The starting design is a nanobody that sits against the strands of a bacterial PD-(D/E)XK nuclease domain-containing protein, mainly through CDR2.

Target: MDVKAEELTNLGRSDLVIDFDERIYLFEIKVDKSAIDAINQIKEKKYYEKYKGKEIYIIGINIDSEKRNIDDYIIEKI

Starting binder: DVQLQASGGGSVQAGGSLRLSCVASQNLSGMAAVGWYRQVPGSQRERVALIIVLLIDYAGSVEGRFTISRDNAKNSIYLQMNNLKPEDSAVYYCRATTTRDYWGQGTQVTVSS

All structures and outcomes here come from computer prediction, with nothing measured in a laboratory. Residues are numbered sequentially along each chain, not by an antibody scheme.

In CDR2, binder residues Ile52 to Leu55 cover a hydrophobic patch that includes target Ile18, Phe27 and Ile59. Binder Ile56 pairs backbone to backbone with target Val3, and binder Asp57 hydrogen-bonds to the backbone of target Ile70. From CDR3, Arg95 and Thr97 both hydrogen-bond to target Tyr73. Each variant is made from and compared with the best design so far, called the parent. Mutations are always in the binder.

## Position 97

Thr97 hydrogen-bonds to target Tyr73 and rests against it and Ile75. What does asparagine in place of Thr97 do?

Predicted affinity rises sharply, and this variant becomes the parent. Asn97 keeps its bond and packing with target Tyr73 but leaves Ile75, while binder Thr98 reaches target Tyr57. The amide may let the loop settle better, though several contacts vanish elsewhere and the size of the gain is unexplained.

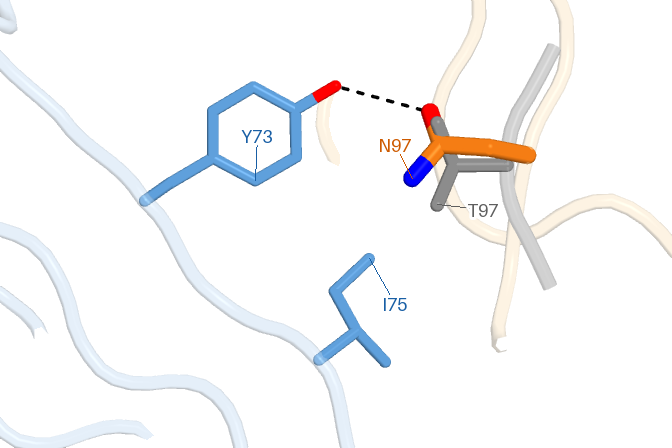
Asparagine (orange) in place of Thr97 (gray), with target Tyr73 and Ile75 (blue). Dashes in these pictures mark polar contacts in a single prediction; the description keeps to bonds found in a majority of the models.

## Positions 29 and 99

Ser29 makes a backbone hydrogen bond to target Arg23, and Thr99 grazes target Ile75, Glu76 and Lys77. What follows from glutamate in place of Ser29 and arginine in place of Thr99?

The result is a large predicted loss. Glu29 gives up the bond and lies near target Asp21, while Arg99 meets target Lys77. Repulsion between like charges could contribute at either site.

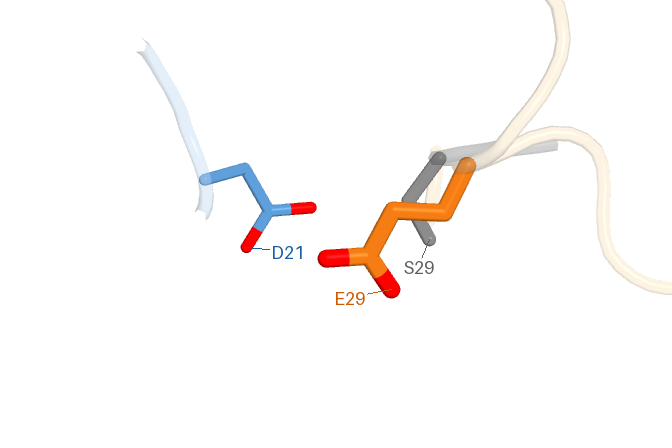
Glutamate in place of Ser29, with target Asp21.

## Positions 29, 50 and 55

Ser29 bonds to target Arg23, Leu50 touches target Tyr73, and Leu55 touches target Val3 and Phe27. How does a variant fare with isoleucine in place of Ser29, phenylalanine in place of Leu50 and tyrosine in place of Leu55?

It is strongly disfavored by the calculation, which cannot place the binder reliably. The rings may crowd the interface, but no single mutation can be blamed.

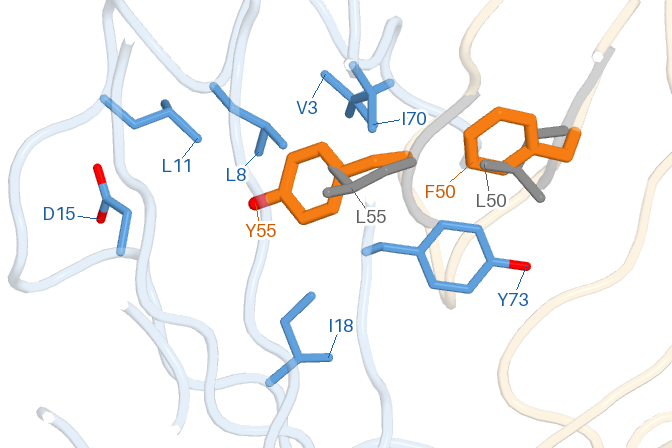
Tyrosine in place of Leu55 and phenylalanine in place of Leu50, with target residues including Val3, Leu8 and Tyr73.

## Positions 50 and 56

Leu50 leans on target Tyr73, while Ile56 touches target Asp2 and pairs with Val3. What about tyrosine in place of Leu50 and glutamate in place of Ile56?

Predicted affinity falls steeply. Tyr50 still meets target Tyr73, but binder Asn97 stops packing there. Glu56 adds a salt bridge to target Lys4 and a backbone bond to Ala5, yet sits close to Asp2. Repulsion there, or disturbance around Tyr73, may outweigh the additions.

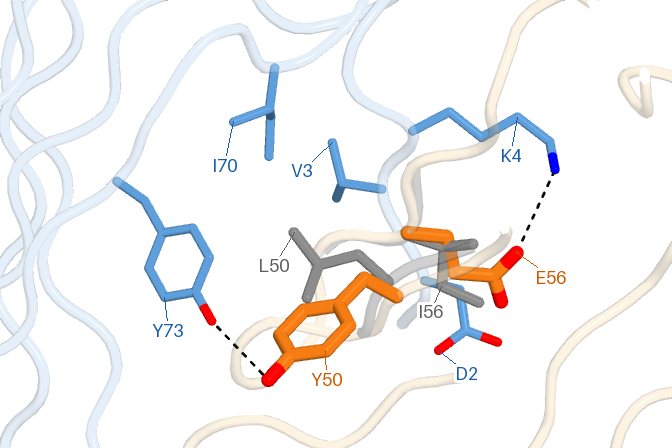
Glutamate in place of Ile56 and tyrosine in place of Leu50, with target residues including Asp2, Lys4 and Tyr73.

## Positions 30, 54 and 55

Gly30 just brushes target Arg23. Leu54 pairs with target Val3 and touches Ile18, and Leu55 touches target Val3 and Phe27. What comes of aspartate in place of Gly30 and isoleucine in place of both Leu54 and Leu55?

A predicted gain makes this the new parent. Asp30 forms a salt bridge with target Arg23, Ile54 adds packing on target Val3, and Ile55 lies against target Ala5, Leu8 and Phe27. Binder Ile56 also gains a backbone bond to target Ala5. Both charge pairing and the strand preference of β-branched residues may contribute.

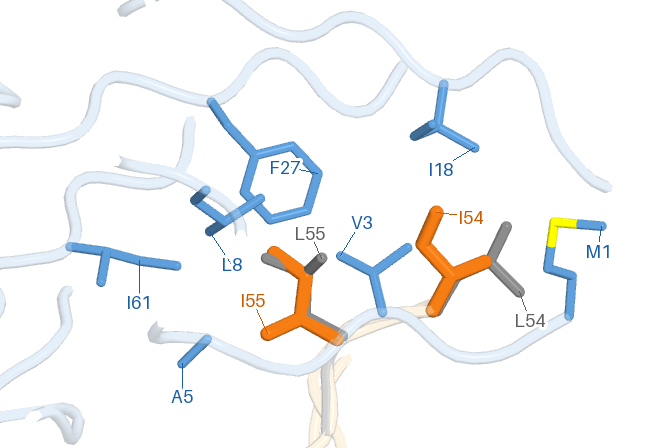
Isoleucine in place of Leu54 and Leu55, with target residues including Val3, Ala5, Leu8, Ile18 and Phe27.

## Positions 56 and 57

Ile56 touches target Asp2 and pairs with Val3 and Ala5. Asp57 nestles among target Ala5, Asn69 and Ile70, bonding to the Ile70 backbone. How do threonine in place of Ile56 and glutamate in place of Asp57 fare?

Together they are expected to hurt. Both positions lose target Ala5 while keeping their other partners. The longer glutamate may nudge the strand away, though this variant cannot separate the two mutations.

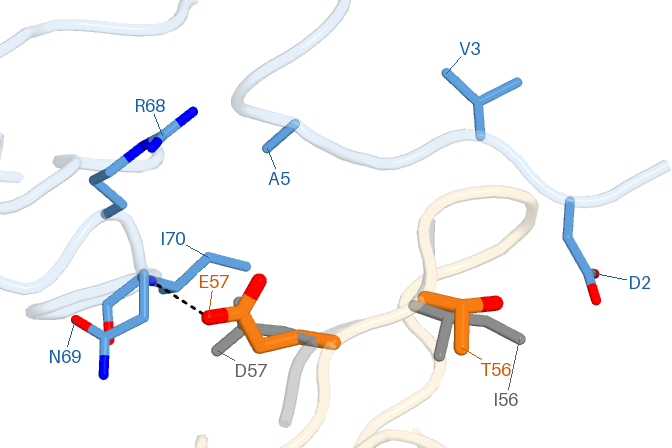
Threonine in place of Ile56 and glutamate in place of Asp57, with target residues including Val3, Ala5 and Ile70.

## Positions 57 and 100

Asp57 bonds to target Ile70, whereas Arg100 has no lasting target partner. What happens with glutamate in place of Asp57 and asparagine in place of Arg100?

By the model, this variant is far less likely to bind. No dependable pose emerges, so contacts cannot explain why. Glu57, shared with the previous variant, is a suspect.

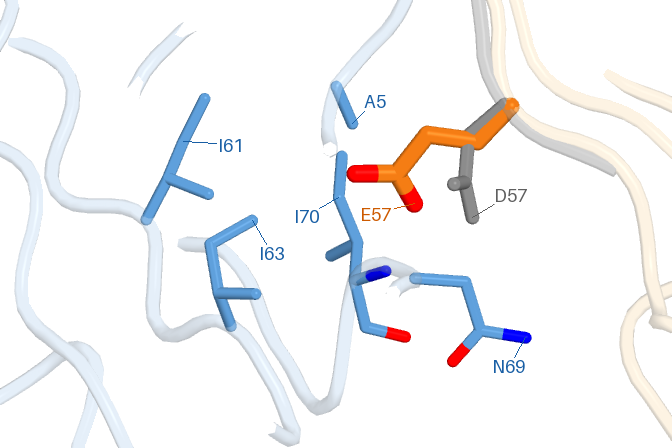
Glutamate in place of Asp57, laid onto the parent's pose, with target residues including Ala5, Asn69 and Ile70.

## Position 99

In the current parent, Thr99 rests on target Glu76. What does arginine in place of Thr99 do alone?

Predicted affinity falls. Arg99 lies against target Lys77 instead of pairing with Glu76, and binder Ala32 loses target Tyr25. Bringing two positive side chains together is a plausible cost.

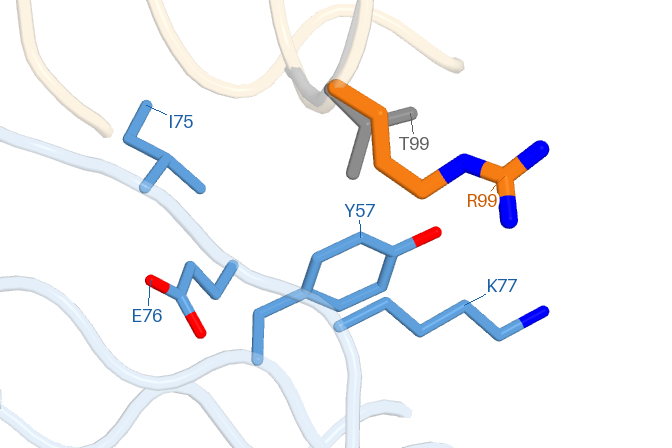
Arginine in place of Thr99, with target Tyr57, Ile75, Glu76 and Lys77.

## Positions 57 and 98

Asp57 holds the backbone of target Ile70, and Thr98 touches target Tyr57. What is the effect of glutamate in place of Asp57 and asparagine in place of Thr98?

The calculation strongly disfavors the pair. Glu57 loses the hydrogen bond, and Asn98 only skims target Tyr57 and Ile75. Binder Ile52 also leaves target Phe27 and Ile59, which suggests that CDR2 is partly unseated.

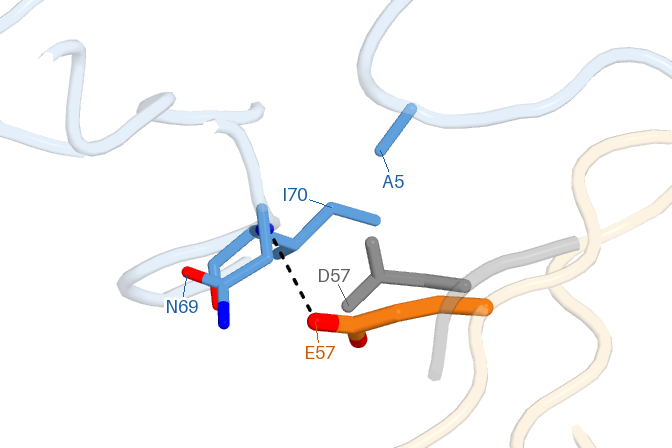
Glutamate in place of Asp57, with target Ala5, Asn69 and Ile70.

## Positions 52 and 95

Ile52 sits among target Phe27, Ile59 and Tyr73, and Arg95 hydrogen-bonds to that tyrosine. What do valine in place of Ile52 and tyrosine in place of Arg95 bring?

They bring a predicted loss. Val52 reaches only target Ile59. Tyr95 keeps the bond to target Tyr73, but binder Asn97 loses its own. The shorter valine may underfill the hydrophobic patch, or the new ring may disturb CDR3.

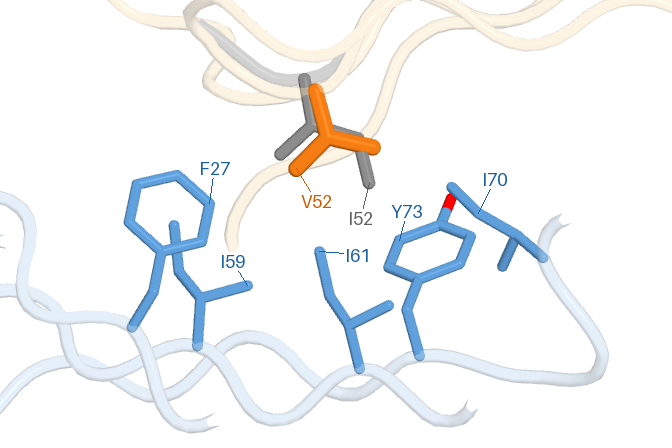
Valine in place of Ile52, with target residues including Phe27, Ile59 and Tyr73.

## Positions 32, 57 and 98

Ala32 touches target Tyr25, Asp57 bonds to target Ile70, and Thr98 meets target Tyr57. What results from proline in place of Ala32, glutamate in place of Asp57 and asparagine in place of Thr98?

There is a large predicted loss, and the binder shifts position. Glu57 now forms a salt bridge with target Arg23, Pro32 moves to target Leu16 and Ile18, and Asn98 has no regular partner. The new bridge apparently cannot repay the loss of CDR2 contacts with target Ala5, Ile59, Ile70 and Tyr73.

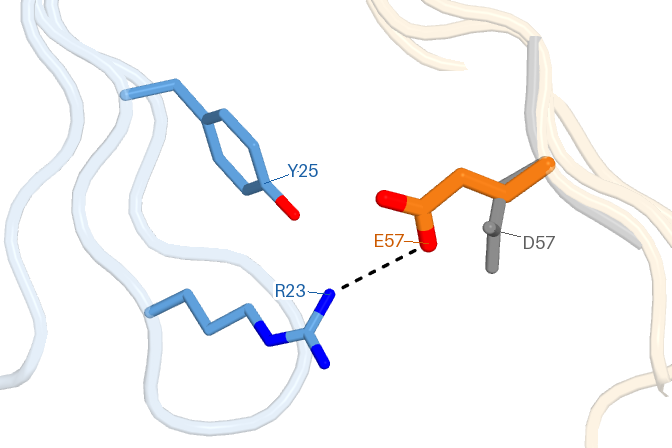
Glutamate in place of Asp57, with the parent laid onto the new pose, beside target Arg23 and Tyr25.

## Positions 32 and 98

Ala32 sits on target Tyr25, and Thr98 on target Tyr57. How do proline in place of Ala32 and asparagine in place of Thr98 fare by themselves?

Predicted affinity rises, giving a new parent. Pro32 spans target Tyr25, Tyr57 and Ile75, while Asn98 only grazes the latter two. The proline ring plausibly supplies useful packing, though its share is not isolated. Since the previous variant differs only by Glu57, that mutation accounts for the reversal.

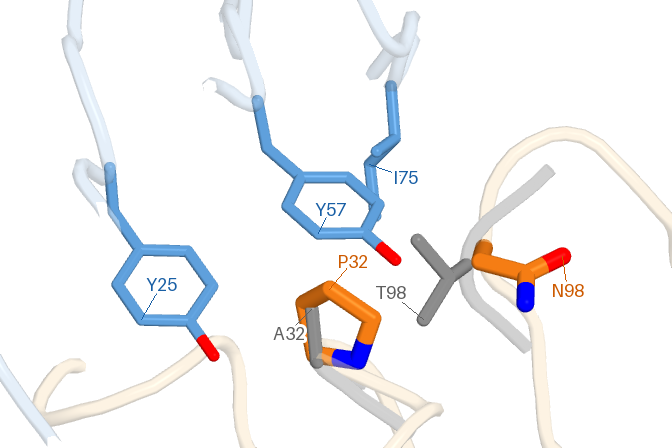
Proline in place of Ala32 and asparagine in place of Thr98, with target Tyr25, Tyr57 and Ile75.

## Positions 52, 54 and 97

Ile52 contacts target Phe27, Ile59, Ile61 and Tyr73, Ile54 meets target Val3 and Ile18, and Asn97 bonds to target Tyr73. What about arginine in place of Ile52, leucine in place of Ile54 and glutamine in place of Asn97?

This combination is expected to hurt badly, and no trustworthy pose is found. Burying arginine's charge in a hydrophobic patch is a likely cause, though the other mutations may contribute.

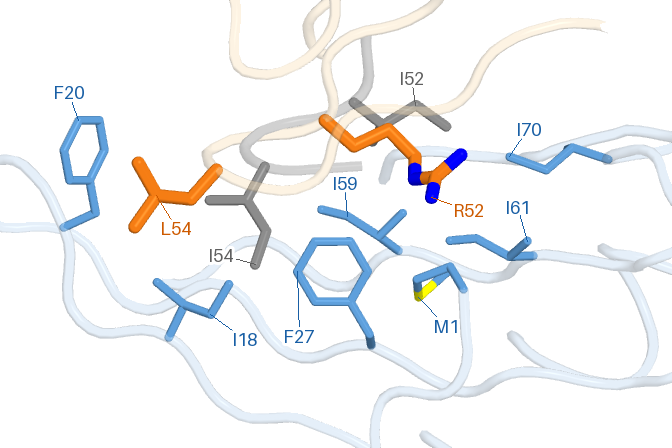
Arginine in place of Ile52 and leucine in place of Ile54, with target residues including Ile18, Phe27 and Ile59.

## Position 56

Ile56 touches target Asp2 and pairs with Val3 and Ala5. What does threonine in place of Ile56 do alone?

Predicted affinity is about unchanged, and the parent stays. Thr56 makes the same contacts, presumably because the pairing runs through the backbone and both side chains suit a strand.

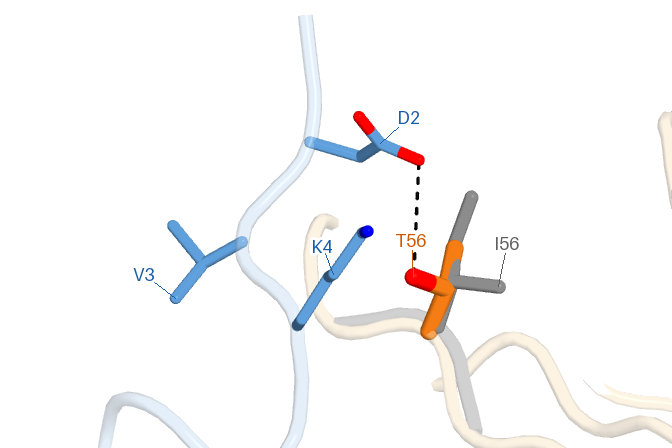
Threonine in place of Ile56, with target Asp2, Val3 and Lys4.

## Positions 31, 56 and 101

Met31 and Asp101 have no persistent target contacts, while Ile56 pairs with target Val3 and Ala5. What follows from phenylalanine in place of Met31, threonine in place of Ile56 and alanine in place of Asp101?

The calculation favors this variant, which becomes the parent. The contacts are unchanged and do not explain why. Since Thr56 alone is neutral, Phe31 or Ala101 may act indirectly, perhaps by shaping the loops.

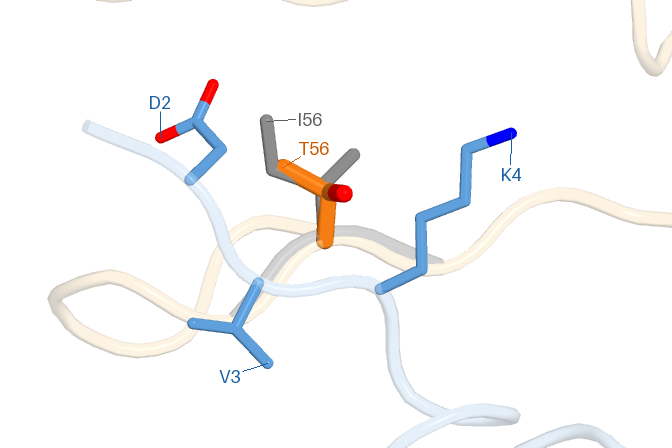
Threonine in place of Ile56, beside target Asp2, Val3 and Lys4.

## Positions 56, 95 and 99

Thr56 pairs with target Val3 and Ala5, Arg95 bonds to target Tyr73, and Thr99 touches target Glu76. What comes of asparagine in place of Thr56, tyrosine in place of Arg95 and methionine in place of Thr99?

Predicted affinity holds roughly level, so the parent is kept. Asn56 and Tyr95 preserve the hydrogen bonds. Met99 spreads over target Ile75, Glu76 and Lys77, but binder Ile54 loses packing against target Val3, so small effects may cancel.

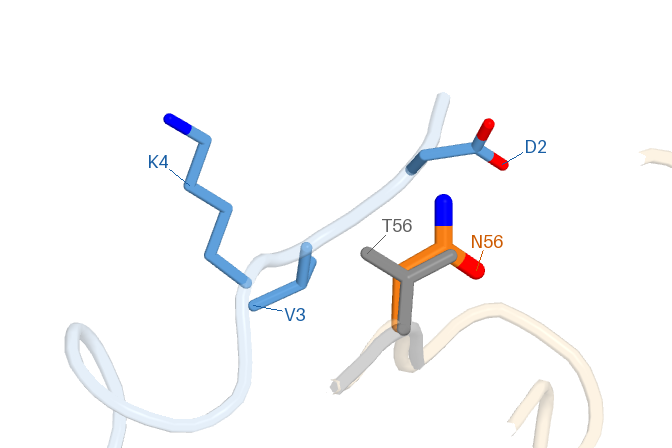
Asparagine in place of Thr56, with target Asp2, Val3 and Lys4.

## Positions 56, 57 and 97

Thr56 pairs with target Val3 and Ala5, Asp57 bonds to target Ile70, and Asn97 to target Tyr73. What happens with isoleucine in place of Thr56, glutamate in place of Asp57 and serine in place of Asn97?

Predicted affinity falls sharply. Positions 56 and 57 keep their contacts, but Ser97 loses the bond to target Tyr73, perhaps being too short. Glu57 may add to the cost, since every variant carrying it is disfavored.

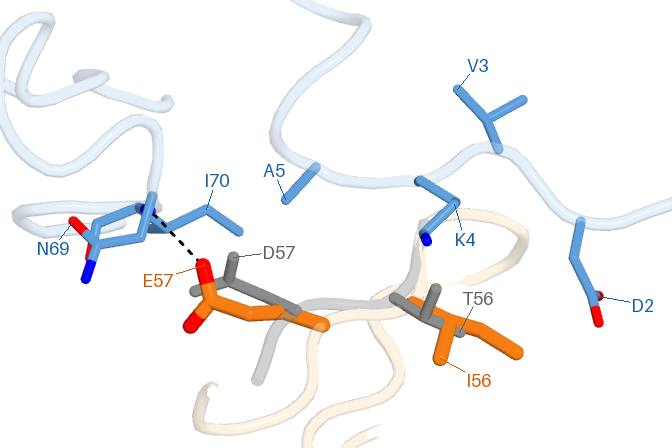
Isoleucine in place of Thr56 and glutamate in place of Asp57, with target residues including Val3, Ala5 and Ile70.

## What the target wants

The best design is the variant that adds Phe31, Thr56 and Ala101 to the inherited Asp30, Pro32, Ile54, Ile55, Asn97 and Asn98. Its predicted affinity is far above the starting design's, and its interface is confidently modelled.

Final binder: DVQLQASGGGSVQAGGSLRLSCVASQNLSDFPAVGWYRQVPGSQRERVALIIVIITDYAGSVEGRFTISRDNAKNSIYLQMNNLKPEDSAVYYCRANNTRAYWGQGTQVTVSS

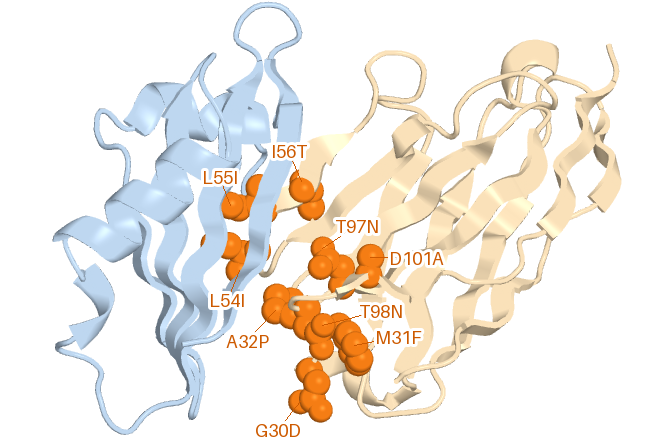
The final complex, with the target pale blue, the binder pale orange and side chains that differ from the start as orange spheres.

The predictions favor an aliphatic CDR2: Leu50 against target Tyr73, and isoleucines at 52, 54 and 55 over the patch around target Ile18, Phe27 and Ile59. Position 56 pairs through its backbone and accepts several uncharged side chains, while 57 prefers the short aspartate beside target Ile70. In CDR3, asparagine at 97 is favored against target Tyr73. Asp30 by target Arg23 and Pro32 by target Tyr25 also belong to favored variants, though neither is tested alone.

The calculation most clearly disfavors glutamate at 57 and arginine at 99. Combined mutations also warn against aromatic rings at 50 and 55, a smaller or charged residue at 52, and acids at 29 and 56, near the target's own aspartates.